Q: The target is the 4'-phosphopantetheinyl transferase N-terminal domain-containing protein from Pseudomonadota.

Target sequence: MQKKSSSSYHAEQVLATMLPSPPFYFEICDTPKDQRALHKSELSLITGASIKRQQDFCTGRFCAHQVLEKMGYKDIPLLADQYGAPLWPSGITGSISHSGGKAAAVAVQKKTFAH

Starting binder sequence: SREEFSKKVFKKYDEKLEKAKTLKDFERIGFSLMLVAKEYNLIKEGKKFAKKLLKKAKENGFKELAFFAIFYERFYRNLN

A: All structures and outcomes here are computed predictions of the binding interface, not measurements.

Q: The first step is Tyr40Glu + Leu79His in the binder. Tyr40 rests against target Val14 and Phe113, while Leu79 has no lasting contact. Does this variant lose affinity?

A: Yes, affinity is predicted to fall, and the binder has no reliable placement. A charged glutamate is probably a poor substitute for a ring between hydrophobic side chains.

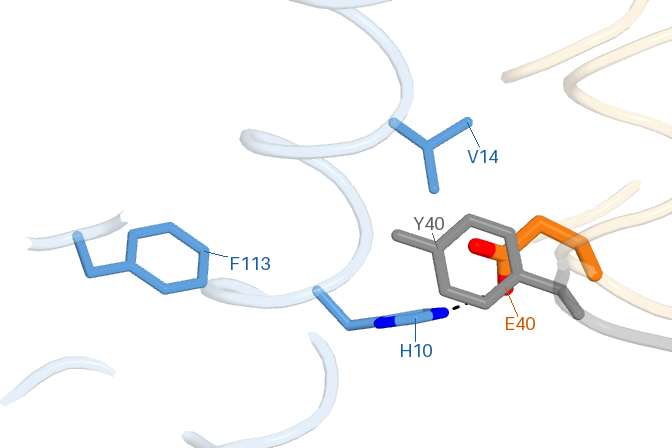
Tyr40Glu near target His10, Val14 and Phe113, with the old side chain gray, the new one orange and target residues blue. In every panel, a dashed line is a polar contact in that particular model; only those that persist from model to model count as bonds in the text.

Q: Neither Glu15 nor Lys24 of the binder steadily touches the target. What's the verdict on Glu15Lys + Lys24Glu?

A: Unfavourable, with weaker predicted binding and an uncertain pose. The contacts don't explain it, and the starting design remains the parent.

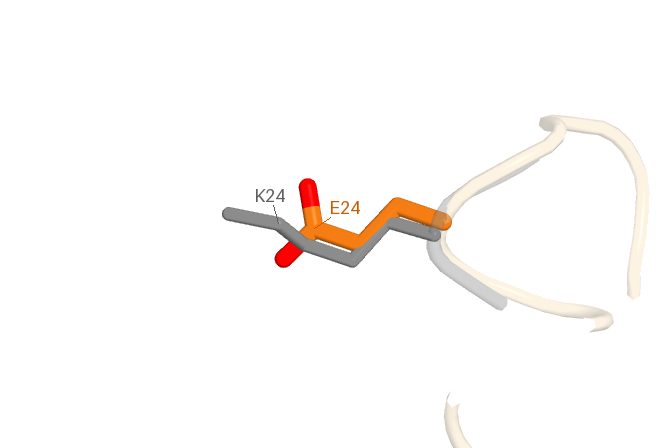
Lys24Glu overlaid on the parent's pose, with no target residue close enough to draw.

Q: Binder Lys16 meets target Leu19, and Phe31 sits among target Phe24, Phe26, Ile28, Ala104 and Val106. With Lys16Asp + Phe31Ile, should we expect improvement?

A: No, expect a decline. No dependable complex emerges. Isoleucine may underfill that broad hydrophobic patch, and aspartate lacks lysine's long carbon chain.

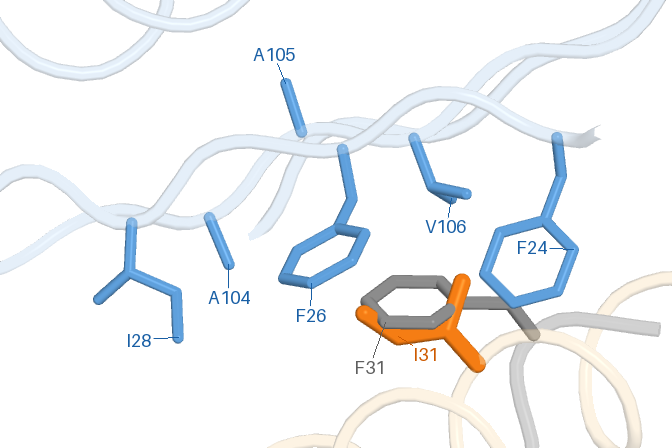
Phe31Ile among target Phe24, Phe26, Ile28, Ala104 and Val106.

Q: Next is Glu4Asp + Lys12His + Glu27Val + Phe31His. Glu4 has no regular partner, Lys12 meets target Leu15, Glu27 grazes target Phe26 and Ile28, and Phe31 fills the hydrophobic patch. Is affinity lost?

A: Yes, in the prediction, which leaves the docking unresolved. Histidine may be too polar for Phe31's site, though any of the four could contribute.

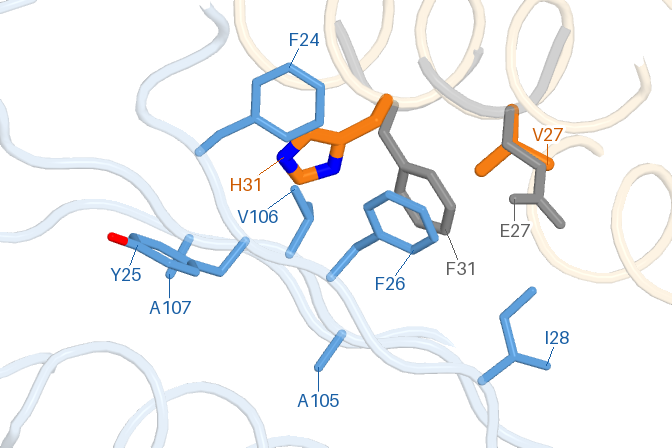
Phe31His and Glu27Val on the parent's pose, near target Phe24, Phe26, Ile28 and Val106.

Q: Binder Glu27 skims target Phe26 and Ile28, and Arg74 just reaches target Ser97. What's the verdict on Glu27Asp + Arg74Glu?

A: Unfavourable: modelled binding weakens and the pose is doubtful. Such faint contacts offer little explanation.

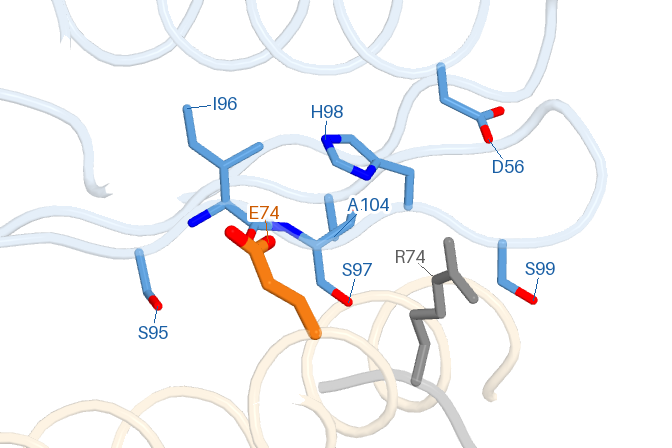
Arg74Glu on the parent's pose, near target Ser95, Ser97 and His98.

Q: Binder Lys8 hydrogen-bonds to target Ser8, and Leu35 nestles against target Met18, Phe24, Val106 and Val108. Glu27 and Tyr40 sit as before. Should Lys8Leu + Glu27Asp + Leu35Glu + Tyr40Trp improve the binder?

A: No, expect a steep decline, with no trustworthy pose. Burying a charge at position 35 is a likely cost, and leucine cannot supply Lys8's hydrogen bond.

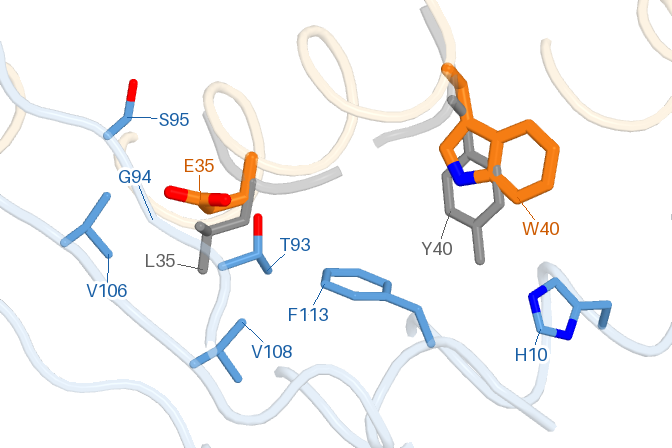
Leu35Glu and Tyr40Trp on the parent's pose, near target His10, Val106, Val108 and Phe113.

Q: Binder Lys38 hydrogen-bonds to the backbone of target Gly94, while Glu4 holds no contact. Does Glu4Gln + Lys38Arg lose affinity?

A: Yes, predicted affinity drops and the placement is unclear. Arginine keeps the charge, but its broader tip may not fit the same backbone bond.

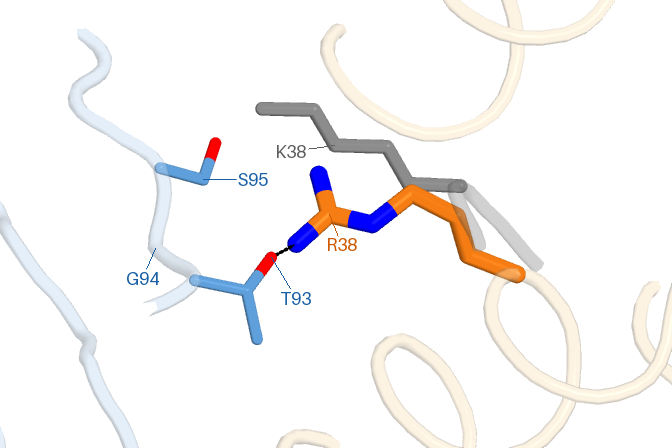
Lys38Arg beside target Thr93, Gly94 and Ser95.

Q: What's the verdict on Lys8Asn + Tyr13Val + Ala66Asp + Ile70Val? Lys8 bonds to target Ser8, and Tyr13 brushes target Leu15. In the fourth helix, Ala66 meets target Ile28, and Ile70 covers target Ser97, Lys102, Ala103 and Ala104.

A: Unfavourable, with weaker computed binding and no settled pose. Aspartate puts a charge by a hydrophobic residue, and the other three shorten side chains, perhaps loosening the fit.

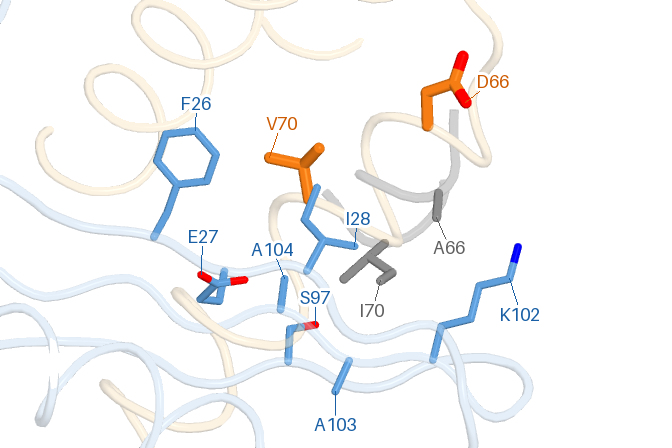
Ile70Val and Ala66Asp on the parent's pose, near target Ile28, Ser97, Lys102 and Ala104.

Q: Binder Val9 and Phe67 lightly touch target Leu15 and Ile28 respectively. Lys16 lies against target Leu19, and Glu39 against target Phe113. Should we expect improvement from Val9Trp + Lys16Leu + Glu39Ile + Phe67Met?

A: No, a decline is predicted, and the binding mode is uncertain. Tryptophan may crowd a space that suits valine, but its effect isn't isolated.

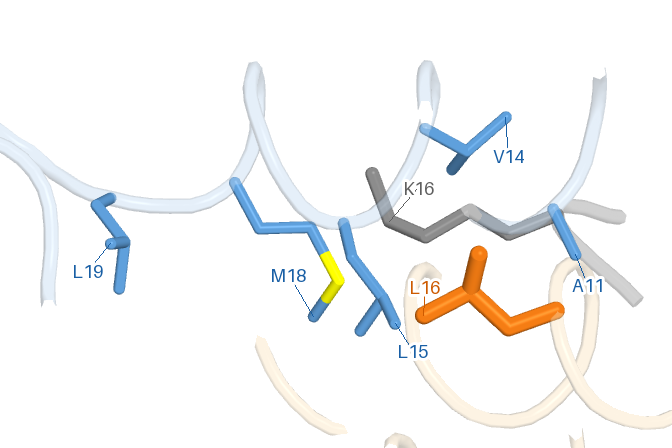
Lys16Leu near target Leu15, Met18 and Leu19.

Q: Does Lys38Glu + Arg74Phe lose affinity? Binder Lys38 bonds to the target's Gly94 backbone, and Arg74 grazes target Ser97.

A: Yes, a loss is predicted, without a credible pose. Glutamate cannot donate lysine's hydrogen bond, and phenylalanine offers serine no polar partner.

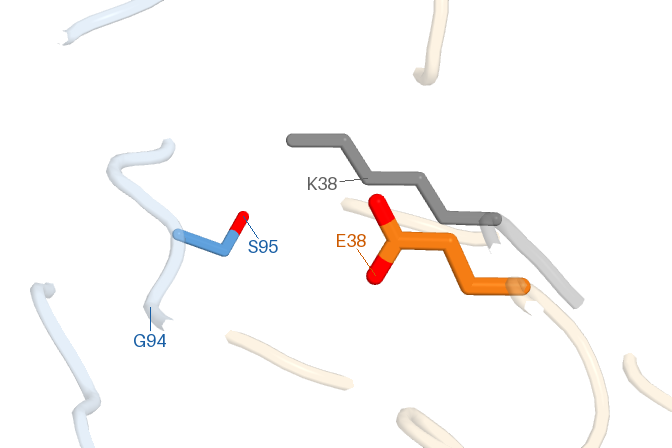
Lys38Glu beside target Gly94 and Ser95.

Q: Binder Phe62 lies in a loop with no steady target contact, and Arg74 is still at the edge of target Ser97. What's the verdict on Phe62Tyr + Arg74Glu?

A: Favourable: predicted binding improves, and this becomes the parent. Glu74 settles against target Ser97, while Tyr62 stays off the interface. Binder Ser1 gains a backbone hydrogen bond to target Ser7, Lys12 reaches target Leu19, and Ile70 loses target Ala104. A carboxylate can suit serine hydroxyls, but Arg74Glu fared worse alongside Glu27Asp, so its benefit may depend on context or owe something to Tyr62.

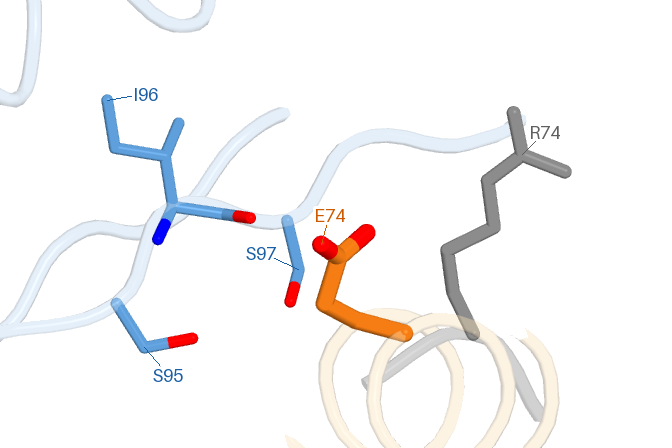
Arg74Glu near target Ser95, Ile96 and Ser97, with the parent overlaid on the variant's pose.

Q: In this parent, Arg28 lies across target Pro22, Phe24 and Phe26, and Phe49 in the third helix has no stable target contact. Should Arg28Tyr + Phe49Leu improve the binder?

A: Yes, improvement is expected, and both carry forward. Tyr28 keeps target Pro22 and Phe26 but not Phe24, and Leu49 remains outside the interface. Binder Lys8 gains a salt bridge with target Glu12, while Lys12 loses target Leu19. An aromatic ring plausibly suits proline and phenylalanine neighbours, though Leu49 could act through the fold.

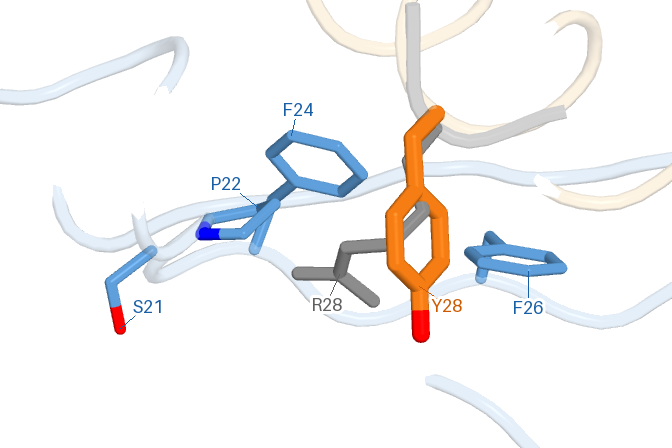
Arg28Tyr near target Pro22, Phe24 and Phe26.

Q: Binder Glu4 now brushes target Ser7, and Glu39 rests on target Phe113. Does Glu4Lys + Glu39Gln lose affinity?

A: Yes, the predicted loss is large. Gln39 keeps target Phe113 and Tyr28 picks up target Phe24, but Lys4 has no steady partner. Binder Ser1, Phe5 and Lys8 lose their contacts with target Ser7, His10 and Ala11 respectively. That suggests a loosened first helix, perhaps from the charge reversal.

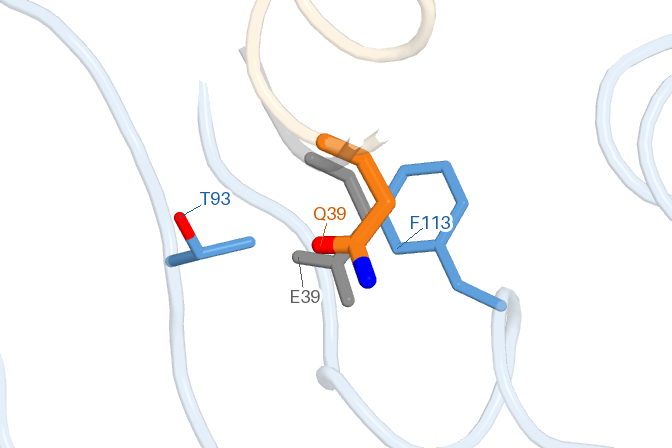
Glu39Gln beside target Thr93 and Phe113.

Q: What's the verdict on Phe5Ile + Tyr13Leu + Phe31Ile + Glu39Asp? Phe5 covers target His10, Ala11 and Val14, and Tyr13 meets target Leu15 and Leu19. Phe31 occupies its hydrophobic patch, and Glu39 adjoins target Phe113.

A: Unfavourable, with much weaker predicted binding and no reliable docking. Removing three rings and shortening Glu39 probably leaves gaps along both contacting helices.

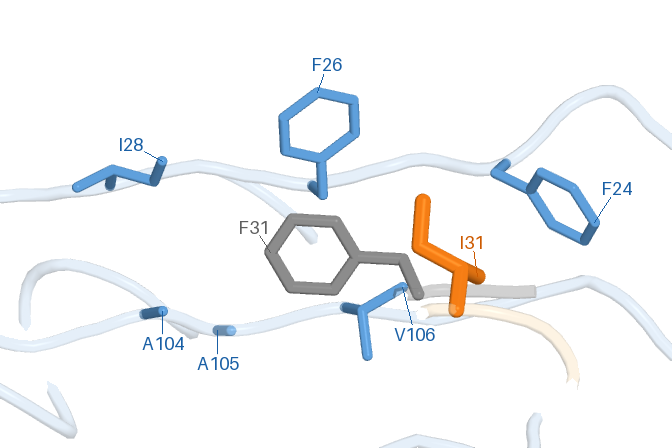
Phe31Ile among target Phe24, Phe26, Ile28 and Val106.

Q: Should we expect improvement from Tyr13Glu + Glu27Phe + Leu35Phe + Glu39Tyr? Tyr13 meets the same two target leucines, and Glu27 now leans on target Phe26. Leu35 sits in its hydrophobic site, with Glu39 against target Phe113.

A: No, expect a sharp decline, with the pose undetermined. Three new rings may overcrowd the second helix's face, while Glu13 brings charge beside the leucines.

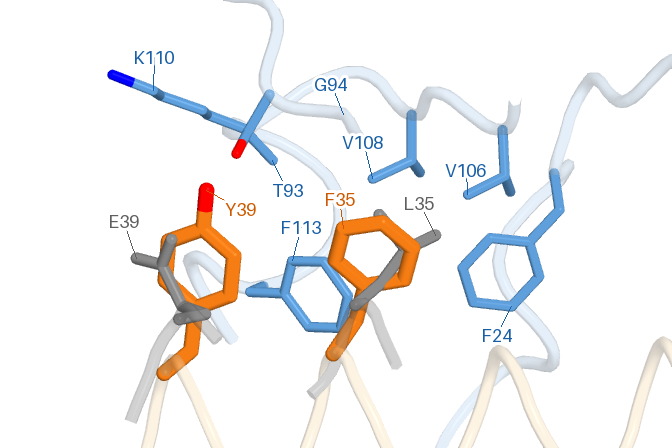
Leu35Phe and Glu39Tyr near target Phe24, Val106, Val108 and Phe113.

Q: Binder Asp25, in the second helix, and Asn41, in a loop, make no lasting target contacts. Does Asp25Glu + Asn41Gly lose affinity?

A: Yes, predicted affinity falls far, and no convincing pose appears. The contacts don't account for this, although glycine might loosen the loop.

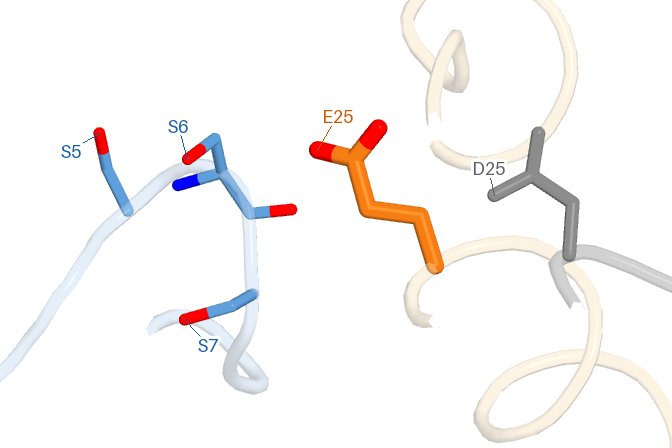
Asp25Glu near target Ser5, Ser6 and Ser7.

Q: Binder Phe31 and Leu35 share target Phe24 and Val106, Val36 meets target Val14 and Met18, and Glu39 meets target Phe113. What's the verdict on Phe31Ser + Leu35Tyr + Val36Ile + Glu39Phe?

A: Unfavourable: computed binding is far weaker and the placement unreliable. Serine likely leaves a cavity, while the three larger side chains may crowd their sites.

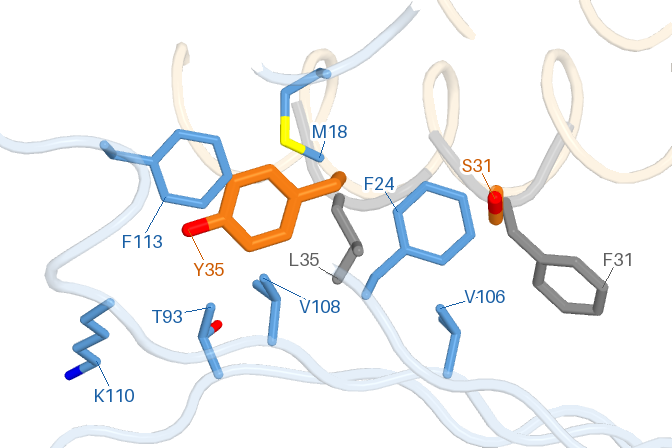
Leu35Tyr and Phe31Ser on the parent's pose, near target Met18, Phe24, Val106 and Val108.

Q: Binder Arg2 grazes target Ser7, Lys12 lies on target Leu15, and Met34 skims target Ser95, Ser97 and Val106. Leu65, in a loop, has no regular partner. Should Arg2Lys + Lys12Leu + Met34Ile + Leu65Ala improve the binder?

A: Yes, a large improvement is expected, and all four are kept. Leu12 spans target Ala11, Glu12 and Leu15. Ile34 only brushes target Ser95 and Val106, and Lys2 and Ala65 have no steady contact. Binder Val9 gains target Ala11, and Tyr13 loses target Leu19. Binder Ser32 trades a hydrogen bond to the target's Met18 backbone for packing against Met18 and Leu19. Leucine probably fits this largely nonpolar helical surface well, but it cannot take sole credit.

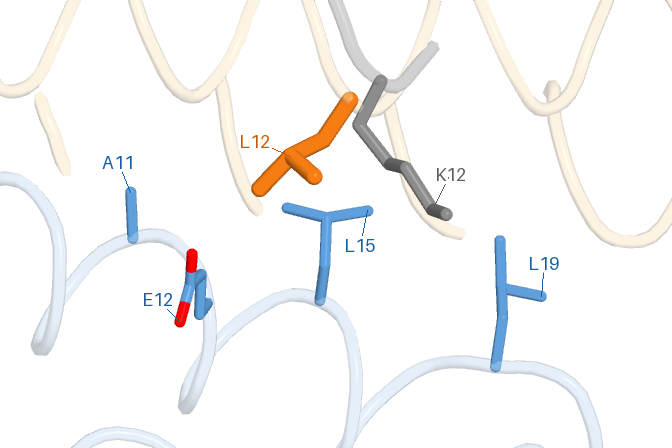
Lys12Leu near target Ala11, Glu12, Leu15 and Leu19.

Q: Which design comes out best?

A: This last one, with a confidently modelled interface and far better predicted binding than the start. It carries Arg2Lys + Lys12Leu + Arg28Tyr + Met34Ile + Phe49Leu + Phe62Tyr + Leu65Ala + Arg74Glu.

Final sequence: SKEEFSKKVFKLYDEKLEKAKTLKDFEYIGFSLILVAKEYNLIKEGKKLAKKLLKKAKENGYKEAAFFAIFYEEFYRNLN

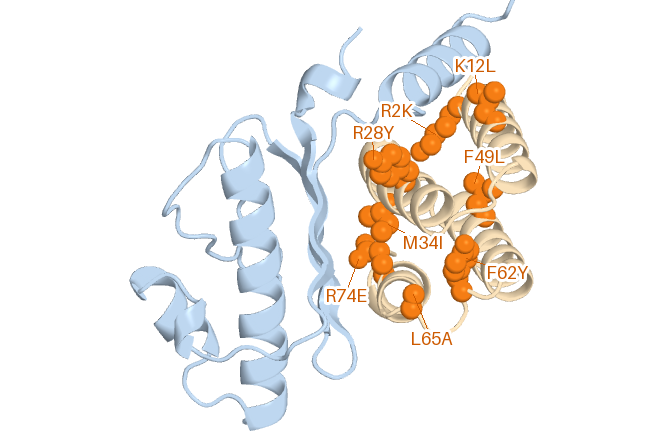
The final complex, with the target pale blue, the binder pale orange and side chains that differ from the start as orange spheres.

Q: What does this target want from a binder?

A: The predictions favour a snug hydrophobic centre, with binder Phe31 and Leu35 on the target's strands around Phe24 and Val106. Binder Tyr28 adds a ring by target Pro22 and Phe26, and Ile70 covers target Lys102 to Ala104. The target's helix is met by nonpolar or aromatic side chains at binder positions 5, 9, 12, 13, 36 and 40.

Polar partners complete the modelled interface: binder Lys8 with target Glu12, Lys38 with the target's Gly94 backbone, and Glu74, which in the final design hydrogen-bonds to target Ser95 and Ser97.

Since replacements always come in groups, single-position lessons are inferences. The predictions disfavour shrinking Phe31, putting charge or a ring at position 35, and replacing Lys38, Glu39 or Tyr40. They also caution against treating binder residues outside the interface as free to change.